The target is a helicase from Endozoicomonas, or possibly one domain of it.

Target sequence: MKFRLLLWALGFMMKRASRKSQTFRKTLEGQDLTFQLSSKDGVARHYIVKDEQVYPVSGAITDPTFELSFASASKGFEILTAKNSQEAFMRGVQEQNIVATGDLSKMMWFQTMTSAMKG

Starting nanobody, numbered sequentially along the chain: QVQLQESGGGLVQAGGSLRLSCVASGRPVSELLMVWFRQAPGKERKFVAAIVVEVTFYAESVKGRFTISRDNAKNTVHLQMNSLKPEDTAVYYCHSEDYETDEEYWGKGTQVTVSS

Structure prediction before any mutation:
Amino acid sequence: MKFRLLLWALGFMMKRASRKSQTFRKTLEGQDLTFQLSSKDGVARHYIVKDEQVYPVSGAITDPTFELSFASASKGFEILTAKNSQEAFMRGVQEQNIVATGDLSKMMWFQTMTSAMKG
Amino acid sequence: QVQLQESGGGLVQAGGSLRLSCVASGRPVSELLMVWFRQAPGKERKFVAAIVVEVTFYAESVKGRFTISRDNAKNTVHLQMNSLKPEDTAVYYCHSEDYETDEEYWGKGTQVTVSS
């Protein structure tokens, strides 16, 4: 299952970046939240952000601070591995392949954090 | 449940090459995040390279010189190390994590020594 493994790998990389990268940790300053990445066909993982660290946890949680729900695992994999992540995310929302719920004020932070992880 | 064993370390002159292997048992490597770390004497373990699905990641210090790859038929991950430098001298560890339980798996490590 490509999407399930990708969500796990992203968790591993974020957890490691929070421990080893000052640039990445700077994006976590002042954040105390849980976000979820999921697909409508049943794949889910959530990520606890606390004390400038990331703790990935398998499975779904019922009340995350915010959630990105992908129309399918296949679409989630395609969007998250796209070369231009901002363009892929915007197109995903426009085409209803991504539904964002919860505290949407955190979307800017999420984009900043994911950009720092890729750099 | 997952067991990892590294091989291929040794002594090599600067500018040379080595190919490390990590054989996994218990799970197909195609279903795992596979990572190489290295640890120089007196220093903490540092990330070298990772592979998951068809996606690869490299530390900046090895990019362009090292290549991680996967051989599903042999359930093995390789680290091809080219243009080796004395600062690449370290014990290299194979690492993986279970995506359901967060259990970490480590190999015993293989010594790589690069002489000037």
């Amino acid at each position: 299952m490509k999407f399930r493994l990708l969500l796990w790998a992203l968790g591993f990389m974020m957890k490691r970046a929070s421990r080893k990268s000052q640039t990445f940790r700077k994006t976590l300053e002042g954040q105390d939240l849980t976000f979820q990445l999921s697909s409508k066909d049943g794949v889910a993982r959530h990520y606890i952000v606390k004390d400038e660290q990331v703790y990935p946890v398998s499975g779904a949680i019922t009340d995350p601070t915010f959630e990105l729900s992908f129309a399918s695992a296949s679409k989630g994999f395609e969007i998250l591995t796209a070369k231009n992540s901002q363009e892929a995310f915007m197109r995903g929302v426009q085409e209803q392949n991504i539904v964002a719920t919860g505290d949407l004020s955190k979307m800017m932070w999420f984009q900043t954090m994911t950009s720092a992880m890729k750099g | 449940q997952v067991q990892l064993q590294e091989s291929g370390g040794g002594l090599v002159q600067a500018g040379g090459s080595l190919r490390l292997s990590c054989v996994a048992s218990g799970r197909p490597v195609s279903e795992l995040l596979m990572v190489w770390f290295r640890q120089a004497p007196g220093k903490e373990r540092k990330f070298v390279a990772a592979i998951v699905v068809e996606v690869t990641f490299y530390a900046e210090s090895v990019k362009g010189r090292f290549t991680i790859s996967r051989d599903n038929a042999k359930n093995t991950v390789h680290l091809q190390m080219n243009s080796l430098k004395p600062e690449d001298t370290a014990v290299y560890y194979c690492h993986s994590e279970d995506y359901e339980t967060d259990e970490e798996y480590w190999g015993k490590g293989t010594q790589v020594t690069v002489s000037s």

All structures here are computed, and every change in binding reflects a model's assessment of the predicted interface rather than a measurement.

The first candidate is V52Y, in the binder's CDR2. The starting design has no reliable pose, so Val52 has no assignable partners. The prediction is a regression from the incumbent, here the starting design. The bulky tyrosine leaves the pose unresolved, and no contact explains the loss.

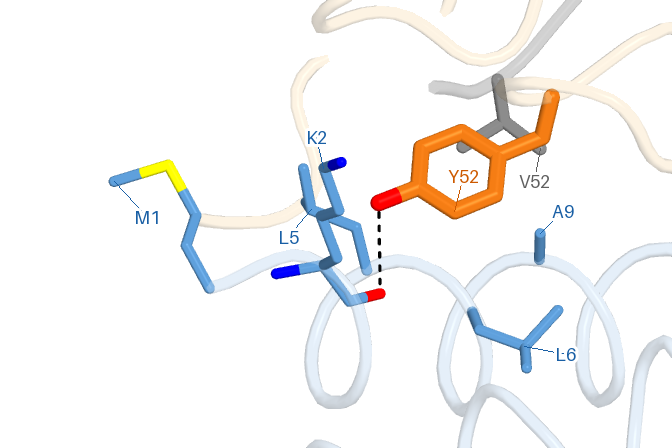
V52Y with target Met1, Lys2, Leu5, Leu6 and Ala9; close-ups show the old side chain in gray, the new in orange and target residues in blue. Each close-up shows one of several predicted models, with close polar atoms joined by dashes; some don't hold up in repeat predictions, and the text doesn't count them.

V52I extends the same valine by one carbon, keeping its branched shape. Predicted affinity stands below the incumbent's. The pose remains uncertain, but with both larger residues losing, this position may have little spare room.

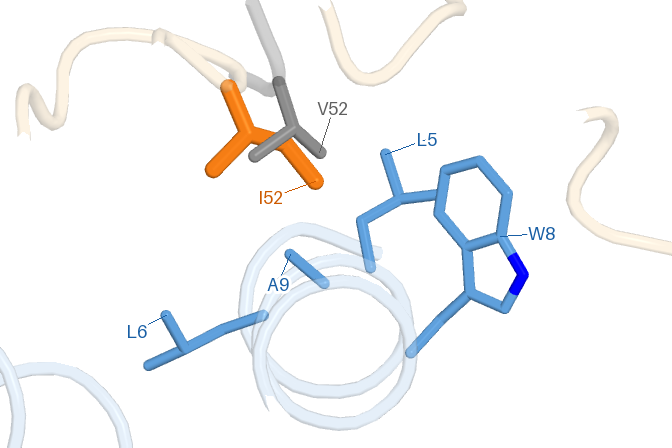
V52I with target Leu5, Leu6, Trp8 and Ala9.

V35S replaces a CDR1 valine, also without established partners, with a small polar residue. This lowers predicted affinity. No dependable pose emerges to show why.

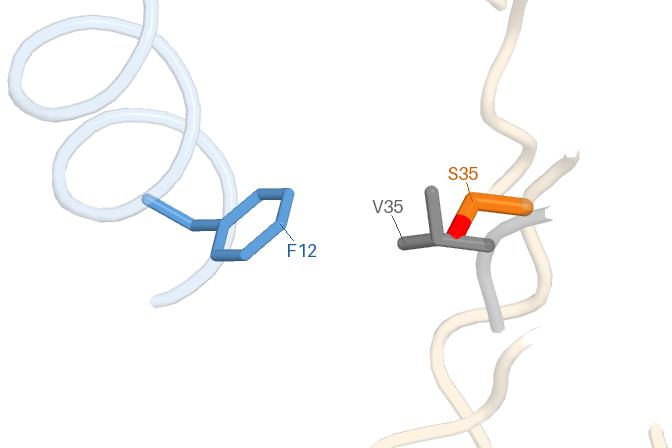
V35S with target Phe12.

E100S removes a negative charge from CDR3, where Glu100 cannot yet be placed against the target. Computationally, this candidate binds less well than the incumbent. The acid may be useful, though there are no trustworthy contacts to confirm that.

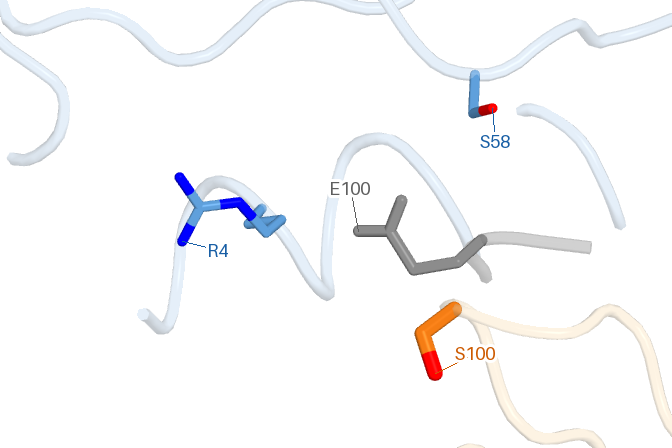
E100S with target Arg4 and Ser58.

D98F and E104R together replace two other unplaced CDR3 acids with an aromatic and a base. The pair is a predicted step back. The docking stays uncertain, and neither change can be blamed individually.

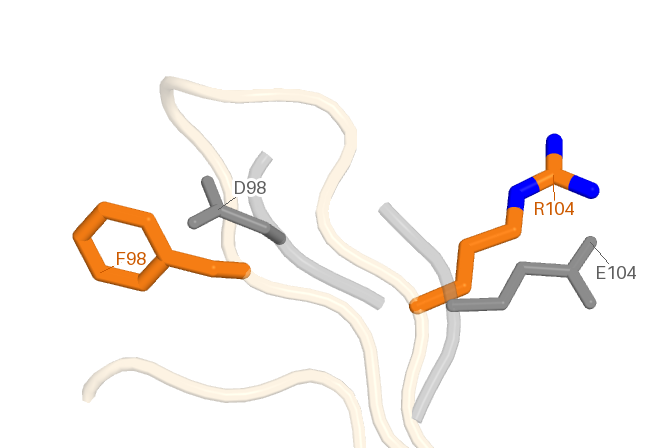
D98F and E104R, with the old binder laid onto the new pose and no target residue near enough to draw.

E97W puts the largest aromatic side chain in place of CDR3's Glu97, which has no defined contacts. Modelled affinity falls below the incumbent's. Trading this charge for a big ring does not settle the pose.

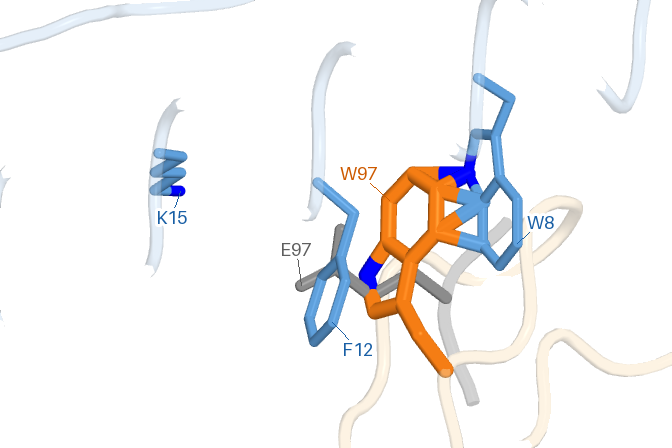
E97W with target Trp8, Phe12 and Lys15.

The next candidate combines L33F in CDR1 with S96P in CDR3, enlarging one unplaced residue and restricting the backbone at another. Predicted affinity is essentially unchanged, and the incumbent stays. With the pose still unclear, the changes could be neutral or could cancel.

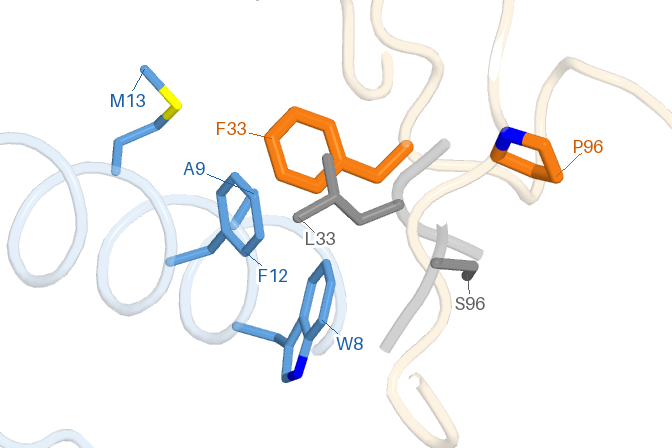
L33F and S96P with target Trp8, Ala9, Phe12 and Met13.

L33A and Y99H shrink the same leucine and give CDR3 a smaller, more polar ring. Neither old residue has known partners. In the model, this candidate compares unfavorably with the incumbent. Lost hydrophobic surface is a plausible cause, but there is no firm pose to check it against.

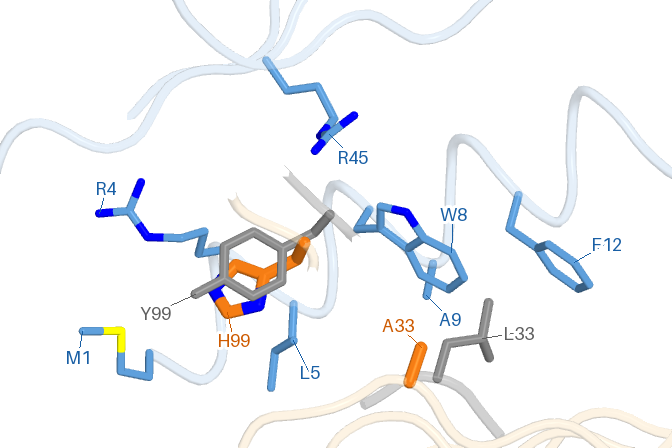
L33A and Y99H with target Met1, Arg4, Leu5, Trp8, Ala9, Phe12 and Arg45.

L32R swaps CDR1's Leu32, likewise unplaced, for a long, positively charged side chain. The prediction shows no real change from the incumbent. The pose is still undetermined, and the starting design is kept.

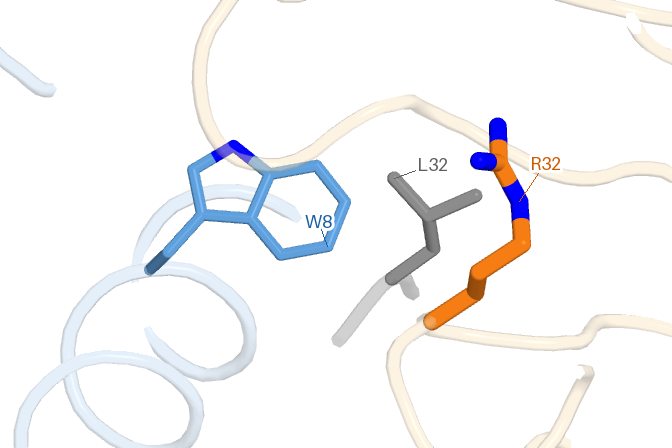
L32R with target Trp8.

E97P replaces the unplaced Glu97 with a compact, rigid proline. Predicted affinity rises above the incumbent's, and the change is carried forward. A credible pose now appears, with Pro97 against the target's Trp8 and Phe12, about one turn apart on a helix. That aromatic surface probably suits a small nonpolar residue better than a charged glutamate or an oversized tryptophan. Proline may also steady the loop.

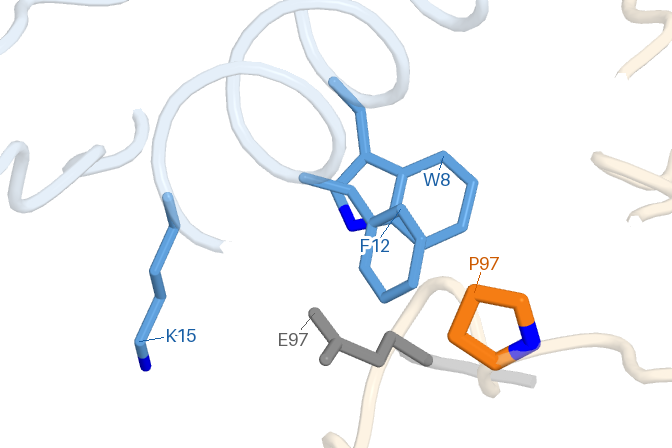
E97P with target Trp8, Phe12 and Lys15.

L32R is now tried on the Pro97 incumbent, where Leu32 only grazes the target's Leu5. It raises predicted affinity and is kept. Arg32 has no persistent contact with the target, but the binder's Tyr99 gains packing against Leu5, and its Glu100 meets target Trp8 and forms a salt bridge with Arg45 on a strand. The benefit therefore looks indirect, perhaps a better seating of CDR3. A change that was neutral earlier can evidently matter once the binder has a defined pose.

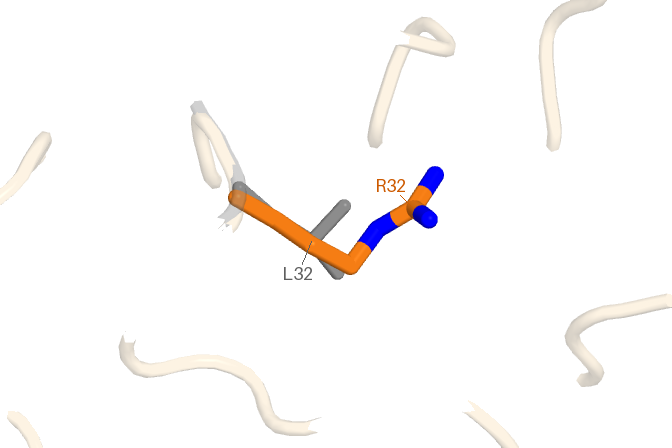
L32R, with no target residue near enough to draw.

V52L and Y99E come together. In the incumbent, Val52 rests on the target's Leu5 and Ala9, while Tyr99 lies against Arg4, Leu5 and Trp8. The candidate is computed to bind far less well. Leu52 reaches target Leu5 and Leu6 but leaves Ala9, and Glu99 keeps only Trp8. The binder's Val53 also loses target Phe77, and Glu100 loses both Trp8 and Arg45. A longer side chain may fit poorly at 52, in line with the earlier enlargements, and glutamate cannot cover nonpolar surface as a ring does. Their shares of the loss cannot be separated.

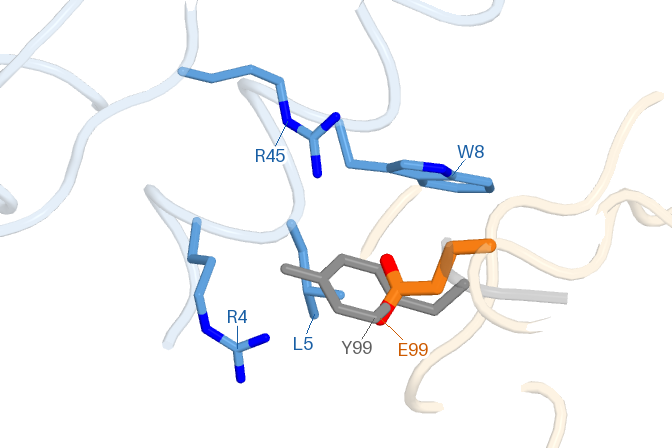
Y99E with target Arg4, Leu5, Trp8 and Arg45.

L33F is tested alone, replacing a leucine nestled among the target's Trp8, Ala9 and Phe12. The result is a predicted regression. Phe33 keeps those partners and adds Met13, and the binder's Lys63 gains a hydrogen bond to the backbone of target Gly119. However, Glu100 comes away from Trp8 and Arg45. The larger ring may nudge the binder enough to sacrifice contacts worth more than the new ones.

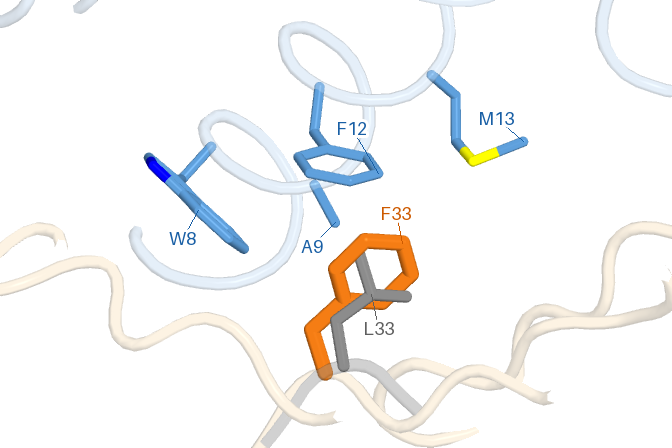
L33F with target Trp8, Ala9, Phe12 and Met13.

H95L is paired with Y99E, both in CDR3. His95 only brushes the target's Phe12, whereas Tyr99 spans Arg4, Leu5 and Trp8. Expected affinity ends up below the incumbent's. The pose shifts, bringing the binder's Leu95 and Glu104 onto Phe12, Phe57 onto Leu6, and Asp102 into a salt bridge with Lys15. Glu99 retains only Trp8, and Glu100 again loses Trp8 and Arg45. The gains apparently do not repay those losses, though H95L by itself remains untested.

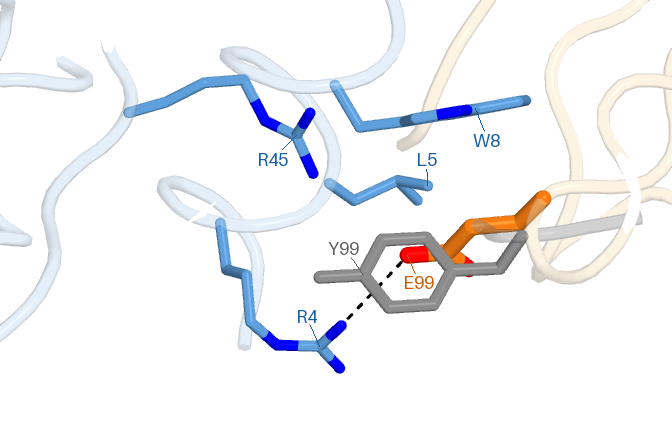
Y99E beside target Arg4, Leu5, Trp8 and Arg45.

F57L accompanies Y99E in the next candidate. CDR2's Phe57 sits against the target's Leu10, and Tyr99 has the same partners as before. The pair lowers predicted affinity. Leu57 leaves Leu10 and makes only glancing contact with target Lys118. Glu99 keeps Trp8 and forms a salt bridge with Arg4, and the binder's Glu54 pairs with Lys2, but Glu100 loses Trp8 and Arg45 once more. New charge pairs seem a poor exchange for the lost packing. Y99E is never isolated, yet all three candidates carrying it lose ground and give up position 99's contact with Leu5.

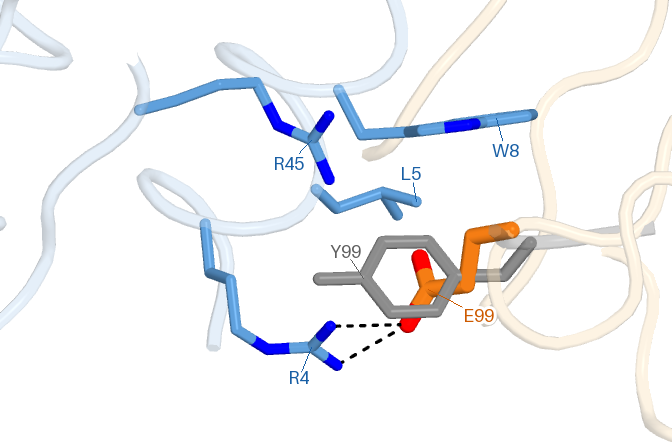
Y99E near target Arg4, Leu5, Trp8 and Arg45.

P97D puts a short acid where proline meets the target's Trp8 and Phe12. Computationally, it binds far worse than the incumbent, and the defined pose disappears. Aspartate is compact, so small size alone is not enough. Its charge probably pays for losing water against these rings, and proline's rigidity is gone too.

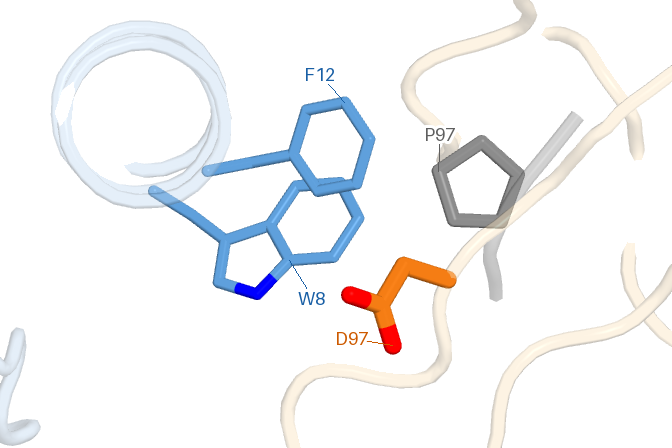
P97D with target Trp8 and Phe12.

A50G and P97K remove a CDR2 methyl group touching the target's Met13 and put a long base in place of the proline on Trp8 and Phe12. The prediction is a large regression, again without a reliable pose. Glycine may contribute, but the result fits the idea that position 97 dislikes charge of either sign.

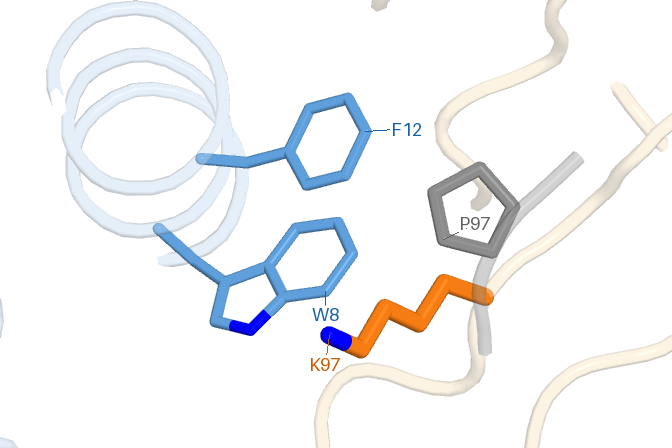
P97K with target Trp8 and Phe12.

V55T and P97V alter CDR2 and CDR3 together. Val55 contacts the target's helical Phe77 and Thr81, and Pro97 sits on Trp8 and Phe12. Predicted affinity stands above the incumbent's, so both changes are kept. Val97 holds the same aromatic partners, while Thr55 retains only Thr81. The binder's Glu54 gains a salt bridge to Lys2, His95 a hydrogen bond to Arg16, and Tyr99 contact with Met1. In exchange, its Phe47 leaves Met13, Tyr99 leaves Arg4 and Glu100 leaves Trp8, though the Arg45 bridge survives. Neither change can take sole credit, but proline is evidently not essential, which suggests that compact nonpolar character is what counts at 97.

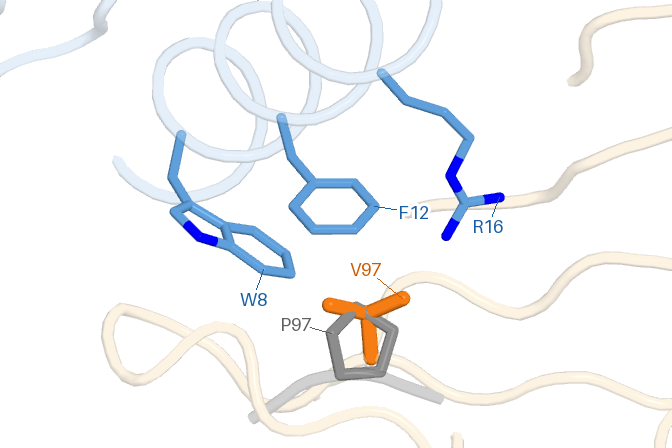
P97V with target Trp8, Phe12 and Arg16.

That candidate is the best overall, differing from the start by L32R, V55T and E97V. It is predicted to bind far better than the starting design, with moderate confidence in its interface.

Final sequence: QVQLQESGGGLVQAGGSLRLSCVASGRPVSERLMVWFRQAPGKERKFVAAIVVETTFYAESVKGRFTISRDNAKNTVHLQMNSLKPEDTAVYYCHSVDYETDEEYWGKGTQVTVSS

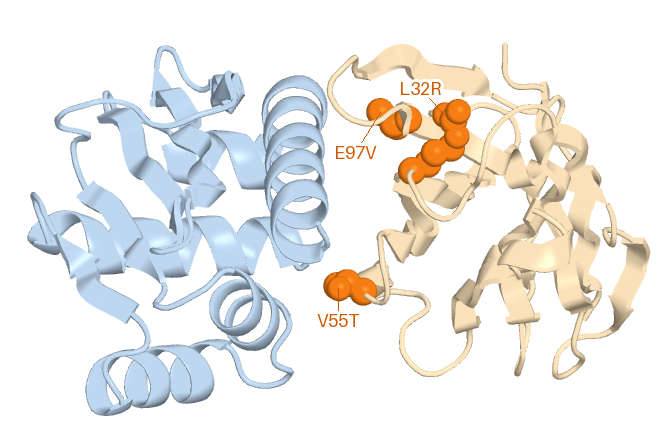
The final complex, with the target in pale blue, the binder in pale orange and side chains that differ from the start as orange spheres.

The predictions favor a binder that covers the nonpolar face of the target's N-terminal helix with closely fitting side chains. Binder position 97 wants a compact, uncharged residue, valine or proline, against Trp8 and Phe12. Leucine at 33 suits the same rings and Met13, and valine at 52 fits Leu5 and Ala9. Aromatics appear useful at 99, over Met1, Leu5 and Trp8, and at 57, over Leu10 and Met13, although both were only changed in pairs. The binder's Val53 and Thr55 extend the interface to target Phe77 and Thr81.

Around that core, the modelled interface matches binder acids to target bases: Glu54 to Lys2, Glu100 to Arg45, Asp102 to Lys15 and Glu104 to Arg16, which also meets the binder's His95 and Phe37. Arginine at 32 seems to help indirectly. The predictions argue against charge or great bulk at 97, larger residues at 33 or 52, glutamate at 99, and changes that add contacts while pulling Glu100 away from Arg45.